The starting design was an antibody Fv set against the strands and adjoining loops of a type II toxin-antitoxin system PemK/MazF family toxin from the PVC group. Residues are numbered sequentially along each chain. All structures and outcomes were in silico predictions from a model of the interface, not measurements.

Target: MPRANPGEVWIVDLGLAAKVRPCLILGDYPKDDELALVIIVPHTTAVRNNRWEVSIPKTFLKTGVFHLQQLQAVPVVRLQRRIGELTEEELRLVRSKLSELLHLAPPAT

Starting design: VH: EVQLVESGGGLVQPGGSLRLSCAASEFTISDYYVSWVRQAPGKGLEWVSVIKTKGDSDYADSVKGRFTISRDNSKNTLYLQMNSLRAEDTGVYYCAREQLASFAYWGQGTLVTVSS VL: DIQMTQSPSSLSASVGDRVTITCQASQDVSTFVNWYQQKPGKAPKLLIFDADDLNTGVPSRFSASGSGTDFTFTISSLQPEDIATYYCHQAFSQTQTFGQGTRLEIK

Computed backbone of the complex, before any changes:
């Protein structure tokens, strides 16, 4: 399986009730001495219009949002197929909102 | 309107080579995943290869090591270099633009015949 | 590779009939299934994507449903221009695959 890199969007099997979704890769692909997990945020068409939903229109995504409250680790074997990537600017937007959600220091300018 | 026009098909003997072209218009080819899909006479559709937005590629097992997908962004054109051709490679070759995990736009196809 | 098995392989129906074609995936592919129409000598045309979404400009008599492994494609009232071969397609995995096709004819 090719490695997944931050900023890429992959089809991911999120397990039983969570279904399969396009997910943004946010963390580094694990090294051999790390847990075989990757950090992701799912994309959903079920828009609720809350502050933790980030809309990034892409030709490979249906109209919808990245749902930041669903930030999670998934086993790397759940990654199915890369379908595109965000631009650097789009990824910075997502990371900025995640820093806010998690009460982290603002990203360096 | 979005258009894809294939060319370069023809008759070739087994073991020979051909290079197919797919000229894109009304969109930038490097902004989309673009695939080759083939169809043997009287048979179904078979995905062959894809070139992705970053320029990396994937291949069906049946063509790995023999076929190479590439593009020339200055000409807005996709290519399929086919080497070591076999009779089972005979068919119509389509290029298709991927959008929402589906092939929404197709060219007209170009016929490749591999025969002694 | 994920196998896509269509049923039936061929079908004859009368104008106005309801037509149903099924597709079974060899493993769970969620909603990443598309349906194409291909007329003789022409390229395939996308009718339905993501299991049940109608592509732009496609008549409403075409519909589909399914998730996981079992998918259904329906023409609610067959028209003469619907004579074609129909294909399902999974875009879940990197090695994408098509069903073997269903040839539809008018009685």
């Amino acid at each position: 399986m090719p490695r997944a890199n931050p900023g890429e969007v992959w089809i991911v099997d999120l397990g039983l009730a969570a279904k399969v979704r396009p997910c943004l890769i946010l963390g580094d692909y694990p090294k051999d001495d790390e847990l075989a997990l990757v950090i992701i945020v799912p994309h959903t068409t079920a828009v609720r219009n809350n502050r933790w939903e980030v809309s990034i229109p892409k030709t490979f995504l249906k109209t919808g949002v990245f749902h930041l409250q669903q930030l999670q680790a998934v086993p790397v074997v759940r990654l199915q197929r890369r379908i595109g990537e965000l631009t650097e600017e789009e990824l910075r937007l997502v990371r900025s909102k995640l820093s806010e959600l998690l009460h982290l220091a603002p990203p360096a300018t | 309107e979005v258009q894809l026009v294939e060319s370069g098909g023809g008759l070739v003997q087994p073991g020979g080579s051909l290079r197919l072209s797919c000229a894109a218009s009304e969109f930038t080819i490097s902004d989309y995943y673009v695939s080759w899909v083939r169809q043997a006479p009287g048979k179904g559709l078979e995905w062959v290869s894809v070139i992705k937005t970053k320029g990396d590629s994937d291949y069906a097992d049946s063509v790995k090591g023999r076929f190479t997908i590439s593009r020339d962004n200055s000409k807005n054109t996709l290519y399929l270099q086919m080497n070591s051709l076999r009779a089972e490679d005979t068919g119509v070759y389509y290029c298709a633009r991927e959008q929402l995990a589906s092939f929404a736009y197709w060219g007209q196809g170009t016929l490749v015949t591999v025969s002694s | 590779d994920i196998q896509m098995t269509q049923s039936p392989s061929s079908l004859s129906a009368s104008v106005g009939d309801r037509v149903t074609i099924t597709c079974q995936a060899s493993q769970d592919v969620s909603t990443f299934v598309n349906w194409y129409q291909q007329k003789p000598g022409k390229a395939p045309k996308l009718l339905i994507f993501d299991a049940d979404d109608l592509n732009t400009g496609v008549p409403s008599r075409f519909s589909a449903s399914g998730s996981g492994t079992d998918f259904t494609f329906t023409i609610s009232s067959l028209q003469p221009e619907d004579i074609a071969t129909y294909y399902c397609h999974q875009a879940f995995s990197q090695t994408q695959t098509f069903g073997q096709g269903t040839r539809l004819e008018i009685k």

The heavy chain lay along target R81 to E85 and reached the target loop from T59 to K62. The light chain covered target I11, V20 and Q80 and placed two aspartates against target K62. Each trial was built on and compared with the parent, the best design up to that point.

Trial 1 combined heavy L100→Y with light S30→I and F32→S and gave a large predicted loss. In the parent, heavy L100 in CDR-H3 packed against target F60, L61 and K62, while light S30 and F32 in CDR-L1 covered target V20, with the phenylalanine also reaching I11. The variant could not be placed reliably. Crowding at the loop or lost nonpolar cover may have been responsible.

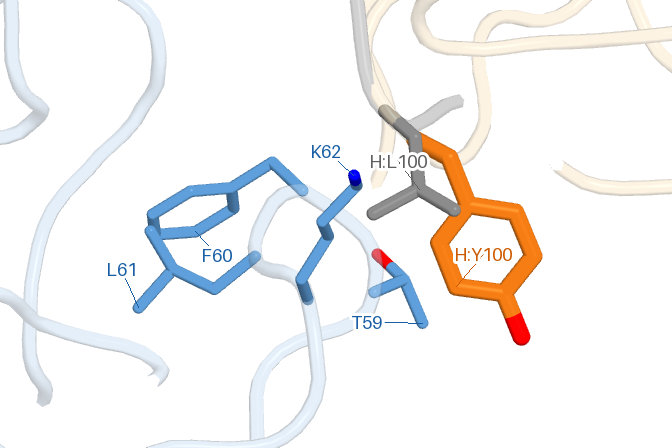
Heavy L100→Y beside target T59, F60, L61 and K62, with the old side chain gray, the new one orange and target residues blue. Only one of the repeated predictions is pictured each time, with dashes for its possible hydrogen bonds; the text follows the consensus of the predictions, so the two can differ.

With light F32→Q, D53→R and S93→D in trial 2, predicted affinity was far lower. No dependable binding mode emerged. Light D53 in CDR-L2 had formed a salt bridge with target K62, which arginine would be expected to repel, and glutamine was a polar replacement for the ring on target I11 and V20. Light S93 had only grazed target R81.

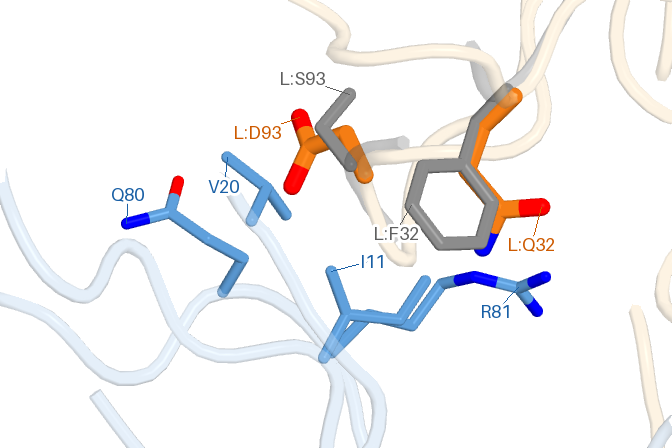
Light F32→Q and S93→D laid onto the parent's pose, near target I11, V20, Q80 and R81.

Trial 3, heavy Y32→F and light F92→Y, produced a predicted gain and became the parent. Heavy 32 in CDR-H1 still rested on target T59, and light 92 in CDR-L3 still lay against target I11, V20 and Q80. One ring lost a hydroxyl and the other gained one, but the unchanged contacts did not explain the result.

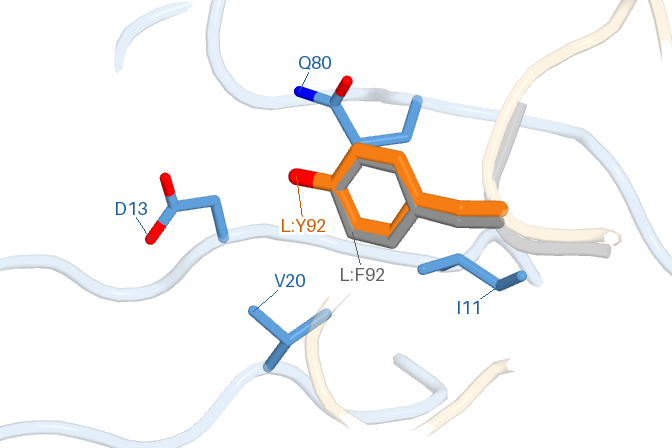
Light F92→Y with target I11, D13, V20 and Q80.

Heavy F32→Y in trial 4 left predicted affinity about the same. Either ring packed on target T59. This reversal suggested that the hydroxyl mattered little here and that the preceding gain owed more to light Y92. The parent kept heavy F32.

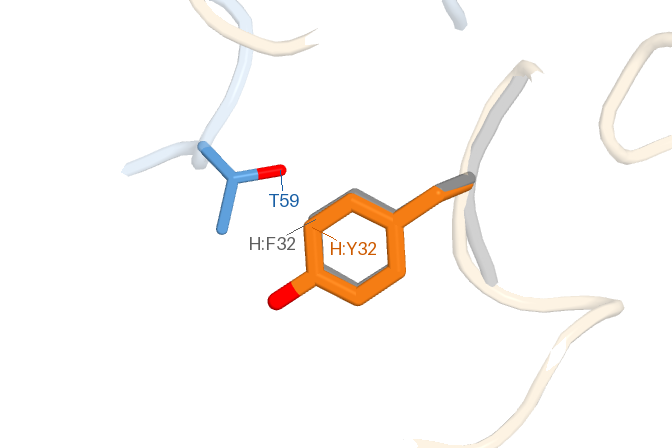
Heavy F32→Y next to target T59.

Trial 5 introduced heavy T53→H and D56→E with light A91→Q, and the variant was expected to be a much weaker binder. In CDR-H2, heavy T53 had hydrogen-bonded to target E85 and heavy D56 had paired with target R82. The backbone of light A91 had bonded to target R81. All three replacements were larger and may have upset these close polar contacts, although the model settled on no pose that could show this.

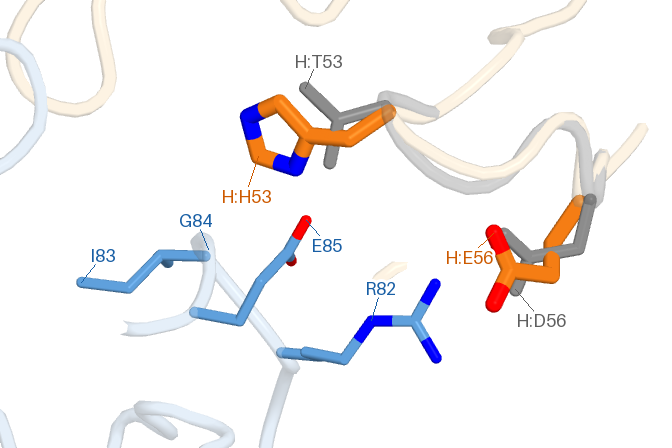
Heavy T53→H and D56→E laid onto the parent's pose, beside target R82, I83, G84 and E85.

In trial 6, heavy T53→N and A101→G with light Y92→D brought a large predicted loss. The variant's placement was uncertain. Aspartate put a charge where an aromatic ring had covered target I11 and V20, a plausible cost. The hydrogen bond from heavy T53 to target E85 was also at risk, whereas heavy A101 had scarcely reached target R81.

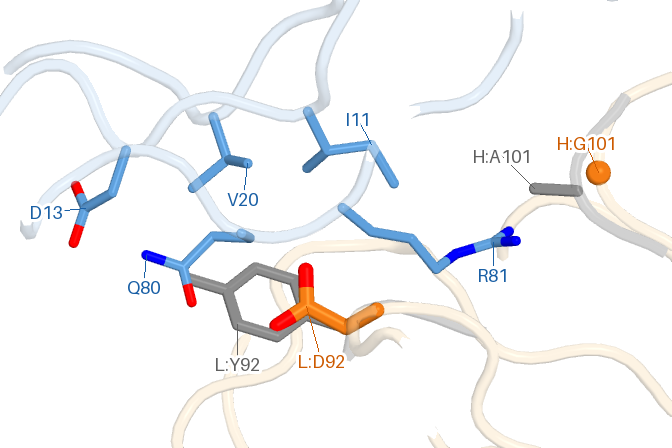
Light Y92→D and heavy A101→G laid onto the parent's pose, near target I11, D13, V20, Q80 and R81.

Heavy Y33→V and L100→F were joined by light Y92→A in trial 7, and predicted affinity fell sharply. Heavy Y33 had stretched across target R82, I83 and G84, with hydrogen bonds to R82 and the G84 backbone. Shrinking both it and light Y92 probably removed much packing, while phenylalanine added bulk at the target's F60 to K62 loop. No reliable complex remained to separate these effects.

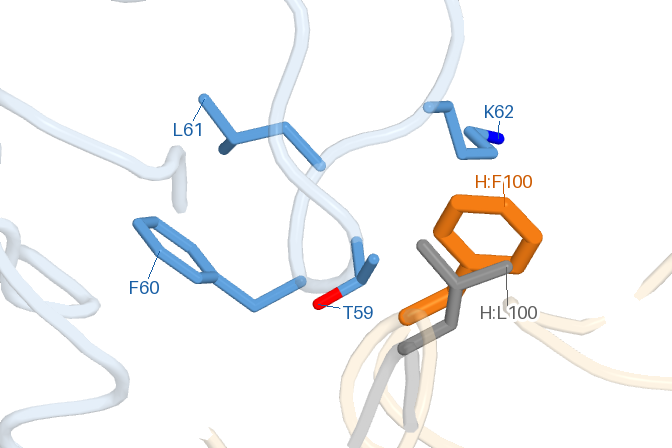
Heavy L100→F with target T59, F60, L61 and K62.

Trial 8 paired light F32→Y with S93→G, with essentially no predicted change. Tyrosine packed on target I11 as phenylalanine had, and light 93 stayed at the fringe of the interface near target R81. Keeping the ring apparently preserved the useful contact. Neither substitution was carried forward.

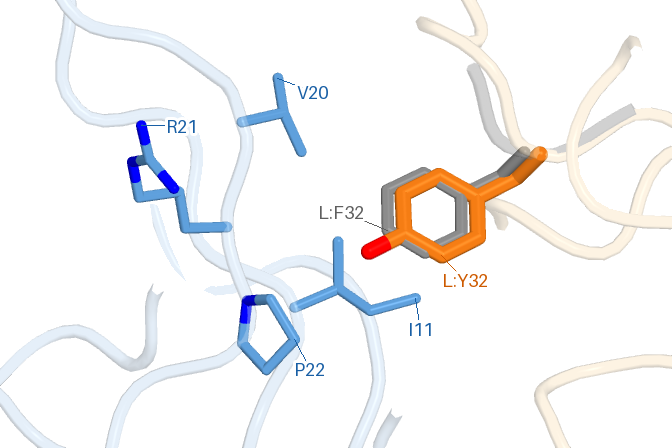
Light F32→Y with target I11, V20, R21 and P22.

For trial 9, heavy D56→F with light F32→N and Y92→F, the predicted loss was large. The model found no convincing pose. Phenylalanine could not replace the salt bridge from heavy D56 to target R82, and asparagine offered target I11 a small polar group in place of a ring. These seemed likelier causes than light F92, which the starting design had accommodated.

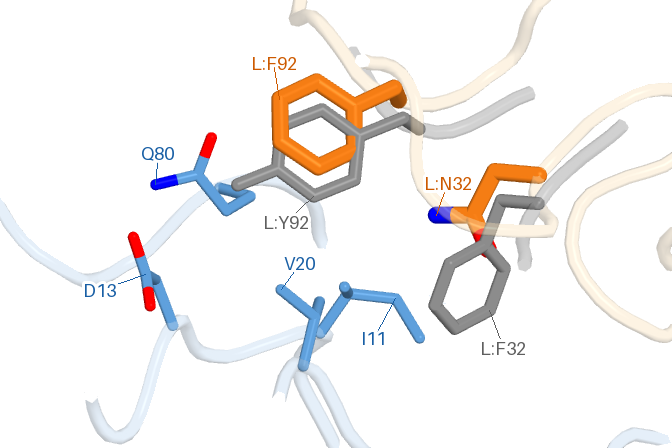
Light Y92→F and F32→N near target I11, D13, V20 and Q80.

Trial 10 made the single substitution heavy A101→V, and predicted affinity was higher. Where alanine in CDR-H3 had only brushed target R81, valine packed against target I83. Its branched side chain probably filled spare room beside that nonpolar residue, outweighing the contact that neighboring heavy L100 lost with target F60. This variant became the parent.

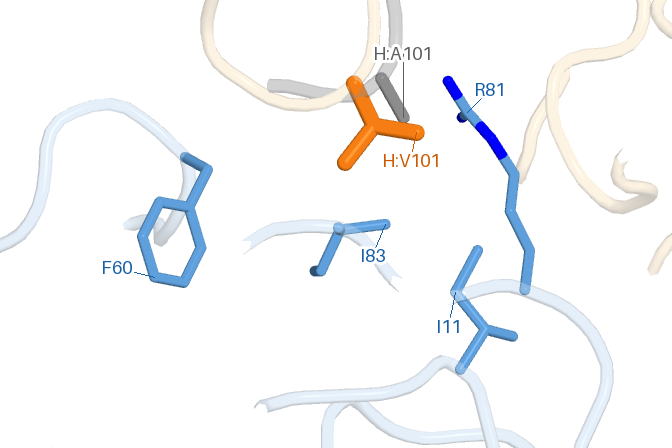
Heavy A101→V among target I11, F60, R81 and I83.

Heavy F32→Y and light D53→Y, tested in trial 11, were expected to give a much weaker binder. Heavy 32 stayed on target T59, but light Y53 merely packed against target K62, where aspartate had formed a salt bridge. Because the heavy substitution had been neutral in an earlier parent, the missing charge pair was the likelier cause.

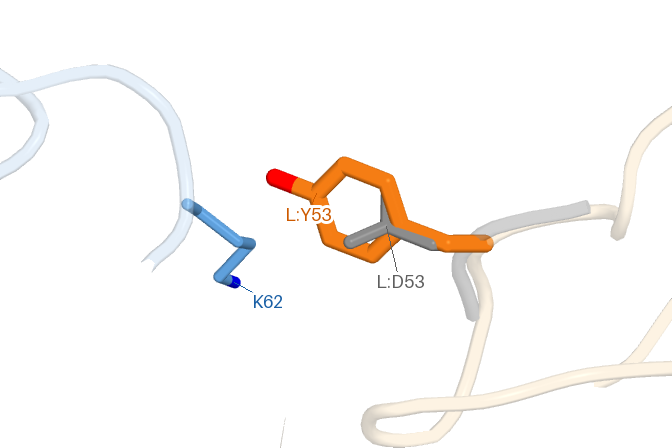
Light D53→Y beside target K62.

Trial 12 combined heavy Y33→F with light D53→Y and S93→Y, and predicted affinity was roughly unchanged. Heavy F33 lost the tyrosine's hydrogen bonds but kept its packing on target R82, I83 and G84. Light Y53 this time hydrogen-bonded to target K62 as well as packing on it, and light Y93 remained peripheral. Elsewhere, heavy K52 packed on target R82 without the close approach of like charges, and light Y92 lost a hydrogen bond to target Q80 present in this parent. The light D53 salt bridge was thus dispensable in this setting, perhaps because other contacts compensated. The parent was retained.

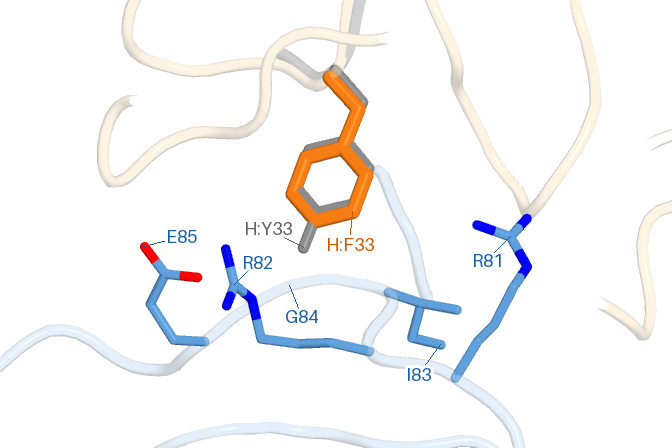
Heavy Y33→F along target R81, R82, I83, G84 and E85.

Heavy F32→V alone gave a predicted loss in trial 13, so it was not kept. Valine still touched target T59, so the contact partner did not account for the difference. Since phenylalanine and tyrosine had performed alike, a broad ring may have covered the threonine better or helped support CDR-H1.

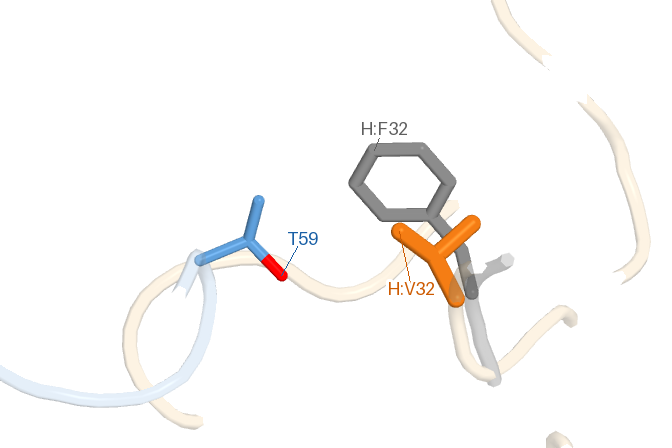
Heavy F32→V next to target T59.

With light F32→M, A91→Q and Q94→Y in trial 14, the variant was expected to be a far weaker binder. It had no well-defined position on the target. Methionine replaced the ring on target I11 and V20, glutamine enlarged the residue whose backbone bonded to target R81, and tyrosine added bulk where light Q94 had skimmed target P2, Q80 and R81. Light A91→Q had also appeared in the trial 5 loss but was never tested alone.

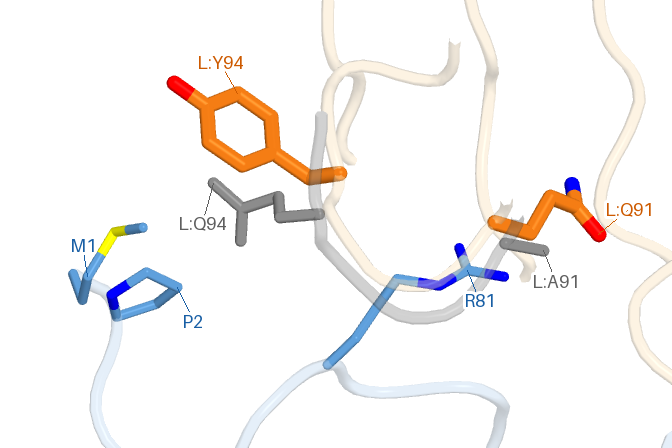
Light Q94→Y and A91→Q near target M1, P2 and R81.

Trial 15 made heavy D31→S, Y33→F and K52→Y, for a predicted gain, and all three were kept. Heavy K52 had held a positive charge close to target R82, whereas tyrosine packed against that arginine, plausibly relieving repulsion. Heavy F33 kept its packing on target R82 to G84 without hydrogen bonds, and heavy 31 made no steady contact before or after. Heavy K54 gained a salt bridge to target E85, while light Y92 lost its hydrogen bond to target Q80. The individual contributions were not isolated.

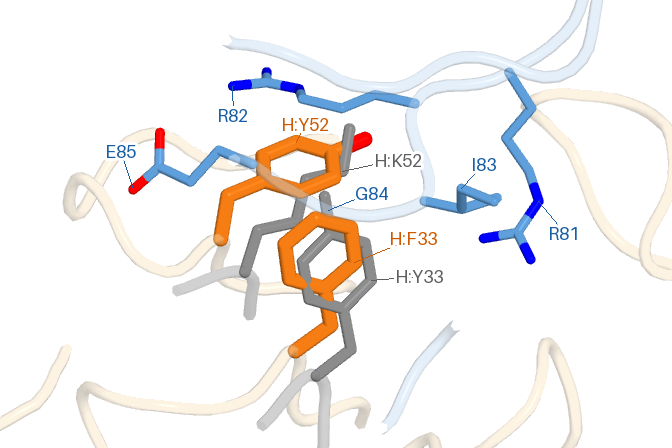
Heavy Y33→F and K52→Y beside target R81, R82, I83, G84 and E85.

The trial 15 design was the best overall, with a confidently modelled interface and a far higher predicted affinity than the start. It carried heavy D31→S, Y32→F, Y33→F, K52→Y and A101→V, together with light F92→Y.

Final design: VH: EVQLVESGGGLVQPGGSLRLSCAASEFTISSFFVSWVRQAPGKGLEWVSVIYTKGDSDYADSVKGRFTISRDNSKNTLYLQMNSLRAEDTGVYYCAREQLVSFAYWGQGTLVTVSS VL: DIQMTQSPSSLSASVGDRVTITCQASQDVSTFVNWYQQKPGKAPKLLIFDADDLNTGVPSRFSASGSGTDFTFTISSLQPEDIATYYCHQAYSQTQTFGQGTRLEIK

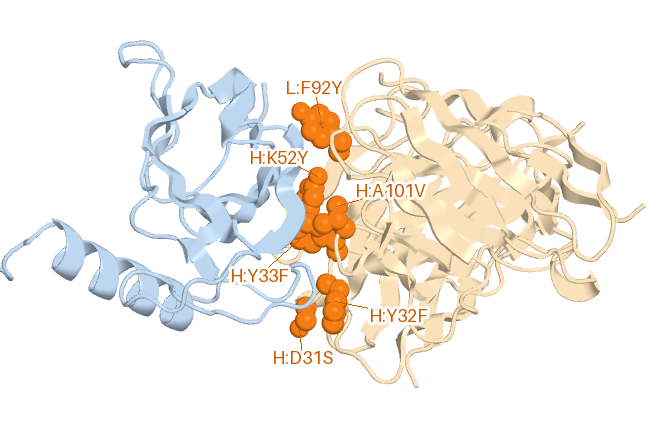
The final complex, with the target pale blue, the binder pale orange and side chains that differ from the start as orange spheres.

Overall, the predictions favored nonpolar cover of the target's strands, bordered by complementary charges. They favored aromatic rings at heavy 33 and 52 along target R82 to G84, valine at heavy 101 against target I83, and rings at light 32 and 92 over target I11 and V20, with tyrosine apparently preferred at 92. At the target's T59 to K62 loop, a ring at heavy 32 and leucine at heavy 100 persisted. The best design also paired heavy E98 with target R81, heavy D56 with target R82, heavy K54 with target E8 and E85, and light D50 and D53 with target K62, while heavy T53 hydrogen-bonded to target E85.

Shrinking the ring at heavy 32 was disfavored on its own. Other features to avoid were inferred only from combined substitutions: non-aromatic residues at heavy 33 or light 32 and 92, added bulk at heavy 100 or light 91, replacement of heavy T53 or D56, and positive charge facing target K62 or R82.